# A nanobody interface on a 4-oxalocrotonate tautomerase-like protein

The starting design was a 119-residue nanobody modelled against a 4-oxalocrotonate tautomerase-like domain-containing protein from Actinomycetes. All structures and binding outcomes here were computed, and none came from an experiment.

Target sequence: MPHLILYAHEPDLATKEAALIAALTDAIVEVYGEWARADAVVQLVGLAPGRWGIGGAPAKNPAPRVTFGIRDGVFARPDGPEILAALARNVTDAIASVLGEKHRAGTTIEFVGAPDGRTAVAGALVSP

Starting nanobody: EVQLVESGGGVVQPGGSLRLSCAASGFTVSNYMMSWVRQAPGKGPEWVSSILSKSGVQLYADSVKGRFTISRDNSKNTLYLQMNSLRPEDTALYYCAKEEGEYLTPKYSSQGTLVTVSS

Computed backbone of the complex, before any changes:
């Protein structure tokens, strides 16, 4: 399933977690479809001030970073690049709408594909 | 039962236009990514266009960009492909597809609708 981990400065997340999870889930569903809502995974990881390094020093105002996991087969689709672009826009819009527009410019998203045979659930490898 | 029934194919001269329809039953088209795929004689399937679920963003193969328009009418639960400025290389059997699952696996219409572009 689509899953994403959002890393952000803890003060930026405080009191906004439920709204952010809802908005990020909507961002996925707007591309994949309503069938995906029940199984989409959104995790939020807040880092305390001083724990986010850029250029060898603690960043004062780090922007959010997202790792977005999808199946490798989605990348291989002929429309894969456009699907990724739509997800990137939707996720960035969700972040900006909930956390504030100041975060849009610095938001970074890395799409990570899971190859066939490299995902396990309940201790068993999953076939495609 | 999920069904996709396409129509609107035919014979047309180069430069002409056709509108393909894909009537869906058993599911709501706006809840899924939907696609058009074509297969020319002796060739493998070629993706033509997709429309994203709720956002309705339209995606096109480079070969059809600017000439074809994908759309849907949610009140009729129908997907469309407006094909303008048709060329002989657009001749193919056209299928619509519902995309689902974590691999976005297509579920195709069974018959296809034939488009022939020839003088």

Residues are numbered sequentially along each chain, without an antibody scheme. The binder's CDR1 and CDR2 loops lay against the largely helical target stretch from V29 to R37. Binder W47, S50 and L59 met target P78, D79 and E82. In CDR3, binder E99 and E102 formed salt bridges with target R77 and R71, respectively.

## CDR1 and CDR2 against the helices

Step 1 combined Y32M and M33F. Binder Y32 had rested against target W35, and binder M33 against target I83. The variant was predicted to bind more tightly and became the baseline. Binder M32 still touched target W35, while F33 reached target R77 as well as I83. Binder S55 gained contacts with target E30, and binder E100 with target W35. The phenyl ring may have offered a broader packing surface, though neither mutation was tested alone.

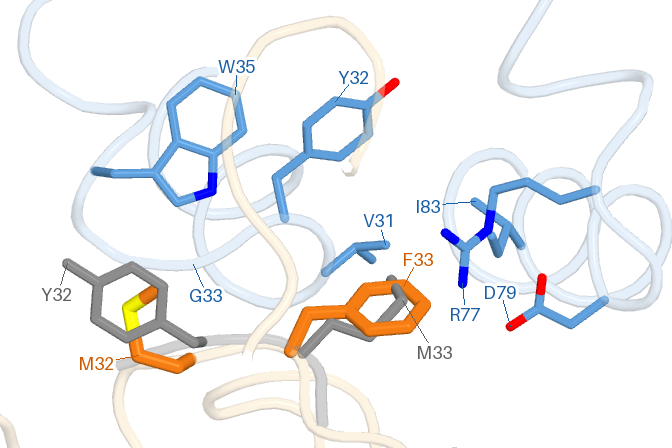
Binder M33F and Y32M, with old side chains in gray and new ones in orange, beside target W35, R77 and I83 in blue. Only one of the repeated predictions is pictured each time, with dashes for its possible hydrogen bonds; the description keeps to bonds found in a majority of the models.

Step 2 made M32Y, S53A and K54R. Binder M32 had touched target W35, and S53 had only grazed target residues 29–34. Binder K54 had a backbone hydrogen bond to target E30 and a salt bridge to target E34. This combination outperformed the baseline in silico and replaced it. The restored Y32 contacted target E34 and W35, and A53 gained a backbone hydrogen bond to target V31. R54 kept both of lysine's polar interactions, despite lying near positively charged target R37. Binder Y103 picked up target G73, while binder L104 lost target V74. Alanine may have let CDR2 settle closer, but its contribution was not isolated.

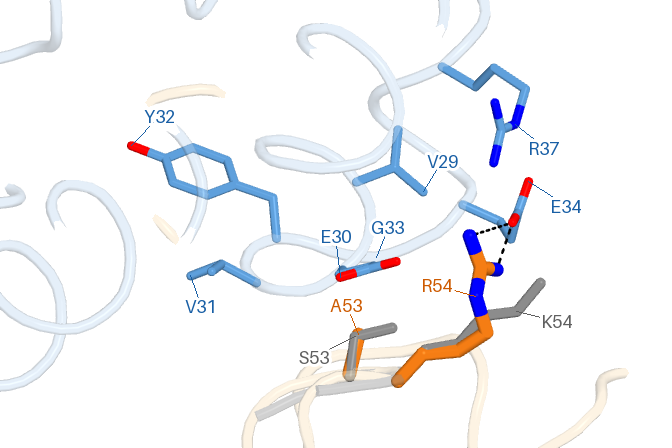
Binder K54R and S53A beside target E30, V31, E34 and R37.

## The salt bridges and the CDR3 surface

Step 3 paired R54S with E102D. Binder R54 had bridged to target E34, while E102 had bridged to target R71 and hydrogen-bonded to the backbone of target M1. The pair was predicted to be very harmful, and no reliable binding pose emerged. Removing one charge and shortening the reach of another could have disrupted both salt bridges.

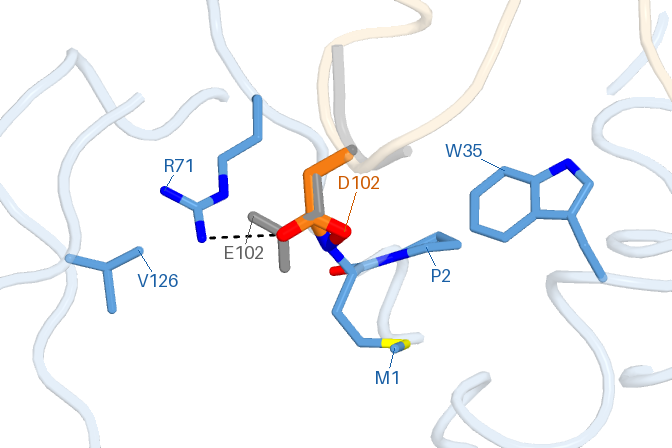
Binder E102D near target M1 and R71.

Y32M, A53F and G101W made up step 4. Binder Y32 had touched target E34 and W35, A53 had bonded to the backbone of target V31, and G101 had brushed target W35. The variant was far inferior to the baseline by the score and could not be placed with confidence. Methionine had been accommodated at position 32 before, so crowding by the new aromatic rings seemed the likelier cause.

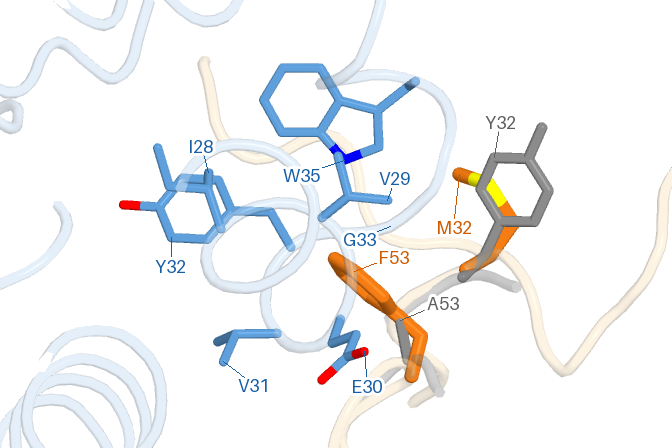
Binder A53F and Y32M, overlaid on the baseline pose, near target V31, Y32 and W35.

Step 5 changed CDR3 with E102W, Y103Q and L104V. Binder E102 had engaged target M1 and R71, and Y103 had touched target R71 and G73 while hydrogen-bonding to target D116. Binder L104 had lain against target Y32 and R77. Predicted binding was much weaker than the baseline's. W102 moved among target V31, Y32, I70, V74, R77 and I83, Q103 made a backbone hydrogen bond to target R77, and V104 was left with only glancing contact. Binder A53 also lost its backbone bond. Tryptophan apparently took over leucine's site, and its new packing did not seem to repay the lost polar interactions.

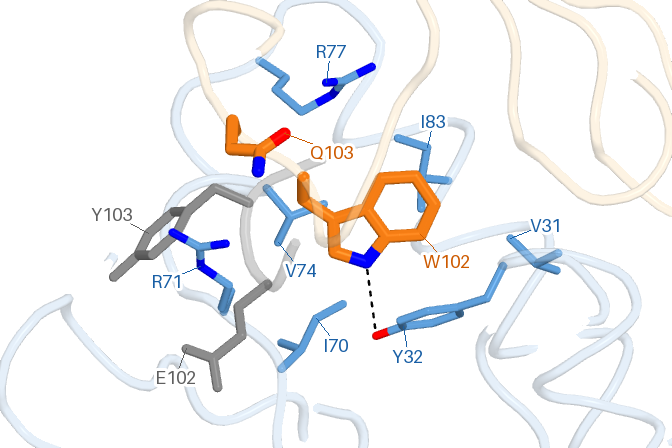
Binder E102W and Y103Q, with the old binder overlaid on the new pose, near target Y32, R71, V74 and R77.

In step 6, the mutations were Y32W and L104I. Binder Y32 had leaned on target E34 and W35, and L104 on target Y32 and R77. The variant badly underperformed the baseline in silico, leaving its position on the target uncertain. Either the larger ring or isoleucine's branch near the backbone may have fitted poorly.

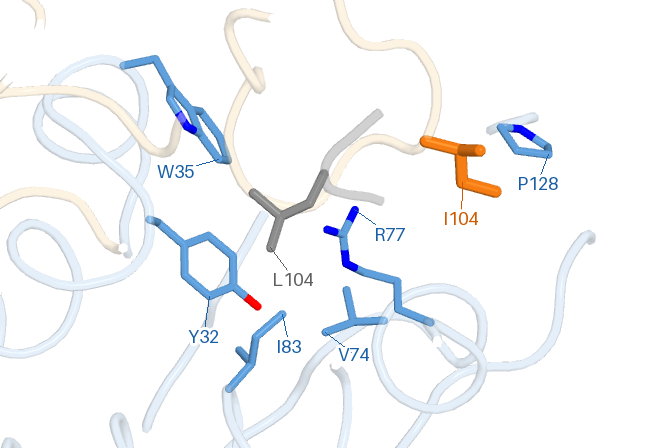
Binder L104I, overlaid on the baseline pose, among target Y32, V74 and R77.

Step 7 joined V29I to R54S. Binder V29 had made no consistent target contact, whereas R54 had engaged target E30 and E34. The design was predicted to bind far more weakly than the baseline and gave no dependable pose. A second drop involving R54S pointed toward the lost salt bridge, although V29I might have altered the shape of CDR1.

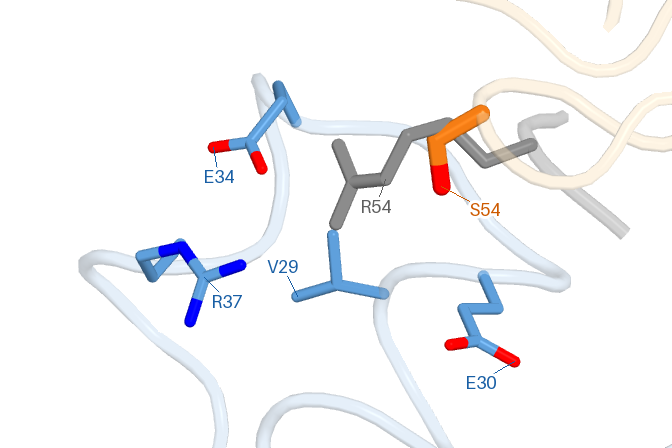
Binder R54S beside target E30, E34 and R37.

Step 8 exchanged neighbouring side chains through E102Y and Y103E. Binder E102 had paired with target R71, and Y103 had hydrogen-bonded to target D116. By the score, the exchange was greatly inferior to the baseline, and its contacts were unresolved. Net charge was unchanged, which suggested that placement mattered: the acid may have moved from a favorable arginine toward a repelling aspartate.

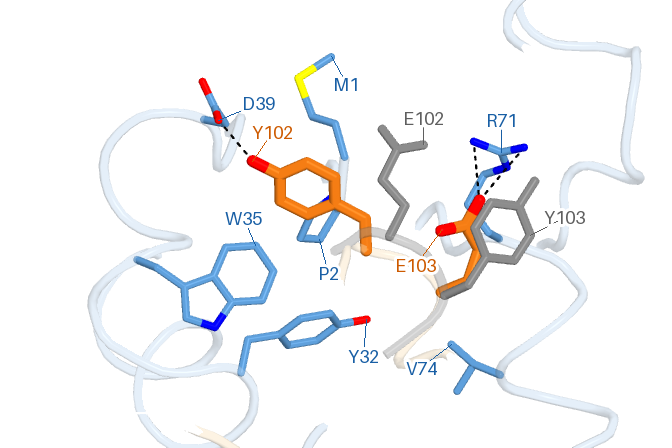
Binder E102Y and Y103E near target M1, R71 and V74.

## Around target D79 and W35

Step 9 introduced Y32H, S50E and V57Y. Binder Y32 had contacted target E34 and W35, S50 had hydrogen-bonded to target D79, and V57 had scarcely reached target R89. Together the mutations were predicted to be strongly harmful, with no trustworthy arrangement of the complex. Repulsion between the new glutamate and target D79 was one plausible cause.

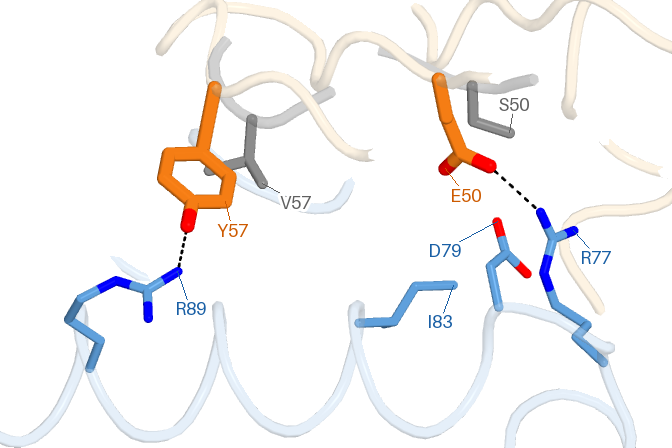
Binder S50E and V57Y near target D79, I83 and R89.

N31Y and Y32F followed in step 10. Binder N31 had shared a backbone hydrogen bond with target E34, and Y32 had sat against target E34 and W35. The pair underperformed the baseline in silico by a wide margin, and no clear pose resulted. The earlier contacts did not explain this, since both a backbone bond and aromatic packing could in principle have survived.

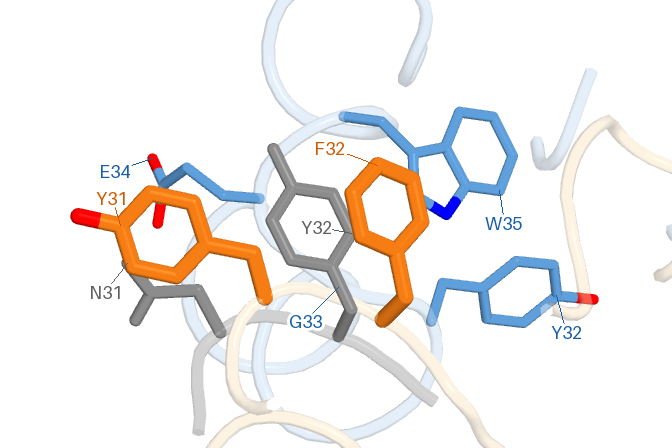
Binder N31Y and Y32F beside target E34 and W35.

## The contacts with target E34, R71 and R77

Step 11 brought together R54Y, G101M and Y103S. Binder R54 had paired with target E34, G101 had skimmed target W35, and Y103 had met target R71, G73 and D116. Modelled binding fell far below the baseline's, and the geometry was uncertain. Lost charge, added bulk at the glycine and the missing ring at position 103 could each have contributed.

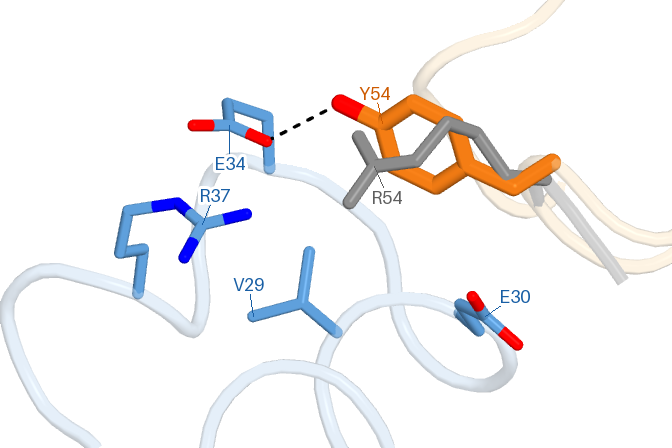
Binder R54Y near target E30, E34 and R37.

Step 12 tested Y103D with L104F. Binder Y103 had hydrogen-bonded to target D116, and L104 had nestled against target Y32 and R77. This variant was far inferior to the baseline by the score and lacked a credible pose. Aspartate may have been repelled by target D116, and phenylalanine may have been too bulky for leucine's site.

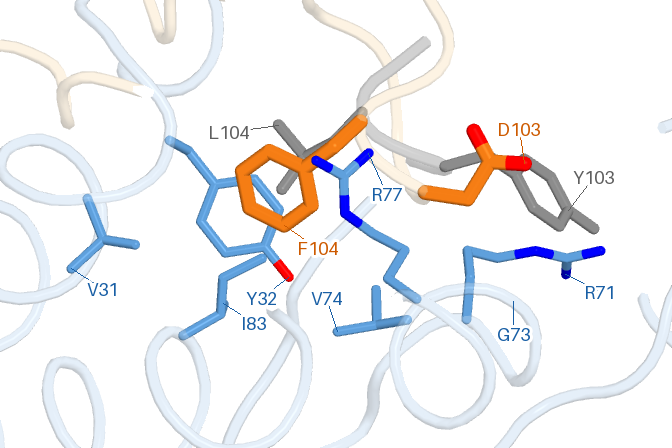
Binder L104F and Y103D among target Y32, R71, G73 and R77.

Step 13 comprised F33I, S50N and R54N. Binder F33 had pressed against target R77 and I83, S50 had bonded to target D79, and R54 had bridged to target E34. The variant was predicted to bind much more weakly than the baseline. I33 only grazed target V31 and Y32, while N50 kept the bond to target D79. N54 made a hydrogen bond to target E34 in place of the salt bridge, and binder Y32 lost contact with that glutamate. Reduced packing and the missing charge pair were the likeliest costs.

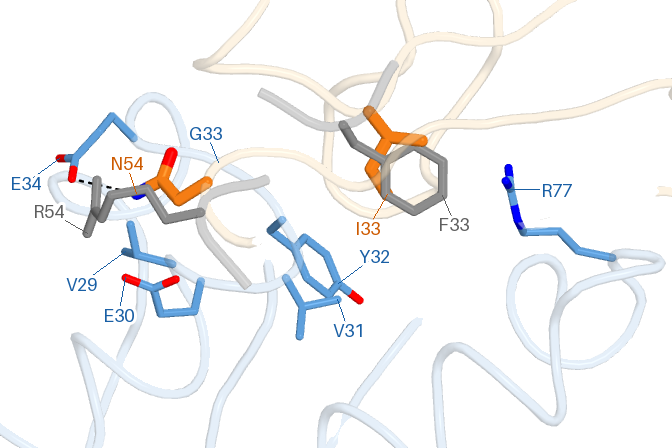
Binder R54N and F33I near target E30, V31, E34 and R77.

E102D and L104F were combined in step 14. Binder E102 had reached target M1 and R71, and L104 had touched target Y32 and R77. In silico, the design greatly underperformed the baseline and yielded no convincing placement. One position stayed acidic and the other hydrophobic, so length or shape probably mattered at one or both.

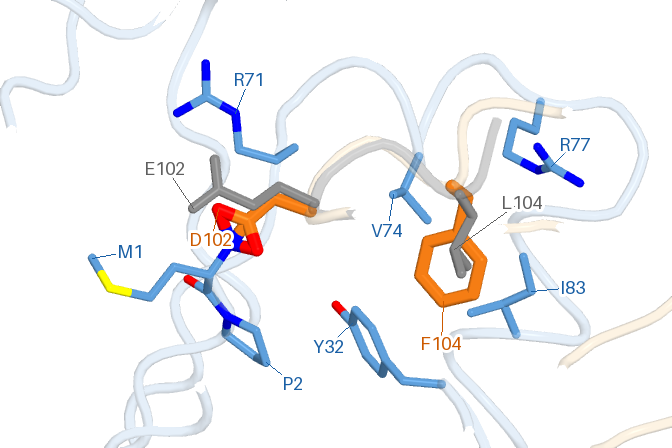
Binder L104F and E102D near target M1, Y32, R71 and R77.

Step 15 applied R54M, E100F and L104W. Binder R54 had paired with target E34, E100 had rested on target W35, and L104 had met target Y32 and R77. The set was predicted to be highly harmful relative to the baseline, and new contacts could not be assigned reliably. Methionine could not form the salt bridge, and the large rings may have crowded CDR3.

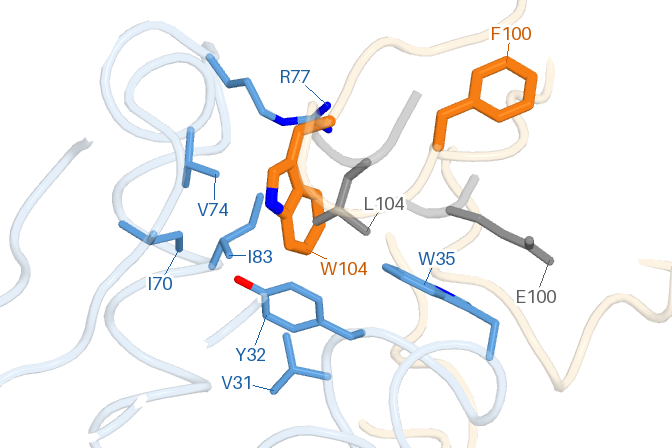
Binder L104W and E100F among target Y32, W35, V74 and R77.

## The whole interface

The best design came from step 2 and carried M33F, S53A and K54R, with binder position 32 back at tyrosine. It was far superior to the start by the score, and its interface was predicted with moderate confidence.

Final nanobody: EVQLVESGGGVVQPGGSLRLSCAASGFTVSNYFMSWVRQAPGKGPEWVSSILARSGVQLYADSVKGRFTISRDNSKNTLYLQMNSLRPEDTALYYCAKEEGEYLTPKYSSQGTLVTVSS

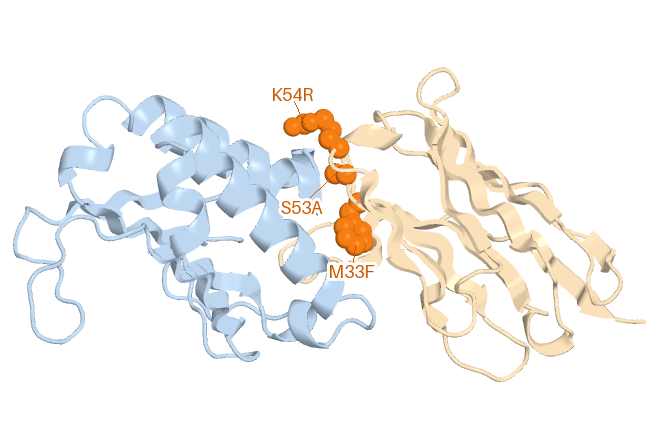
The final complex, with the target in pale blue, the binder in pale orange and side chains that differ from the start as orange spheres.

Along the target's helices, the predictions favored a binder with Y32 against target W35, aromatic F33 against target R77 and I83, a small residue at 53, and a long positive side chain at 54 facing target E34. They also favored a neutral hydrogen-bonding residue at binder position 50 beside target D79. In CDR3, the preferred arrangement kept glutamates at 99 and 102 for target R77 and R71, tyrosine at 103 for target D116, and leucine at 104 against target Y32 and R77.

Every step changed several residues, so these preferences remained inferences. The predictions disfavored combinations that neutralized binder position 54, added bulk at 53 or 101, placed an acid near target D79 or D116, or altered binder residues 102–104, even conservatively.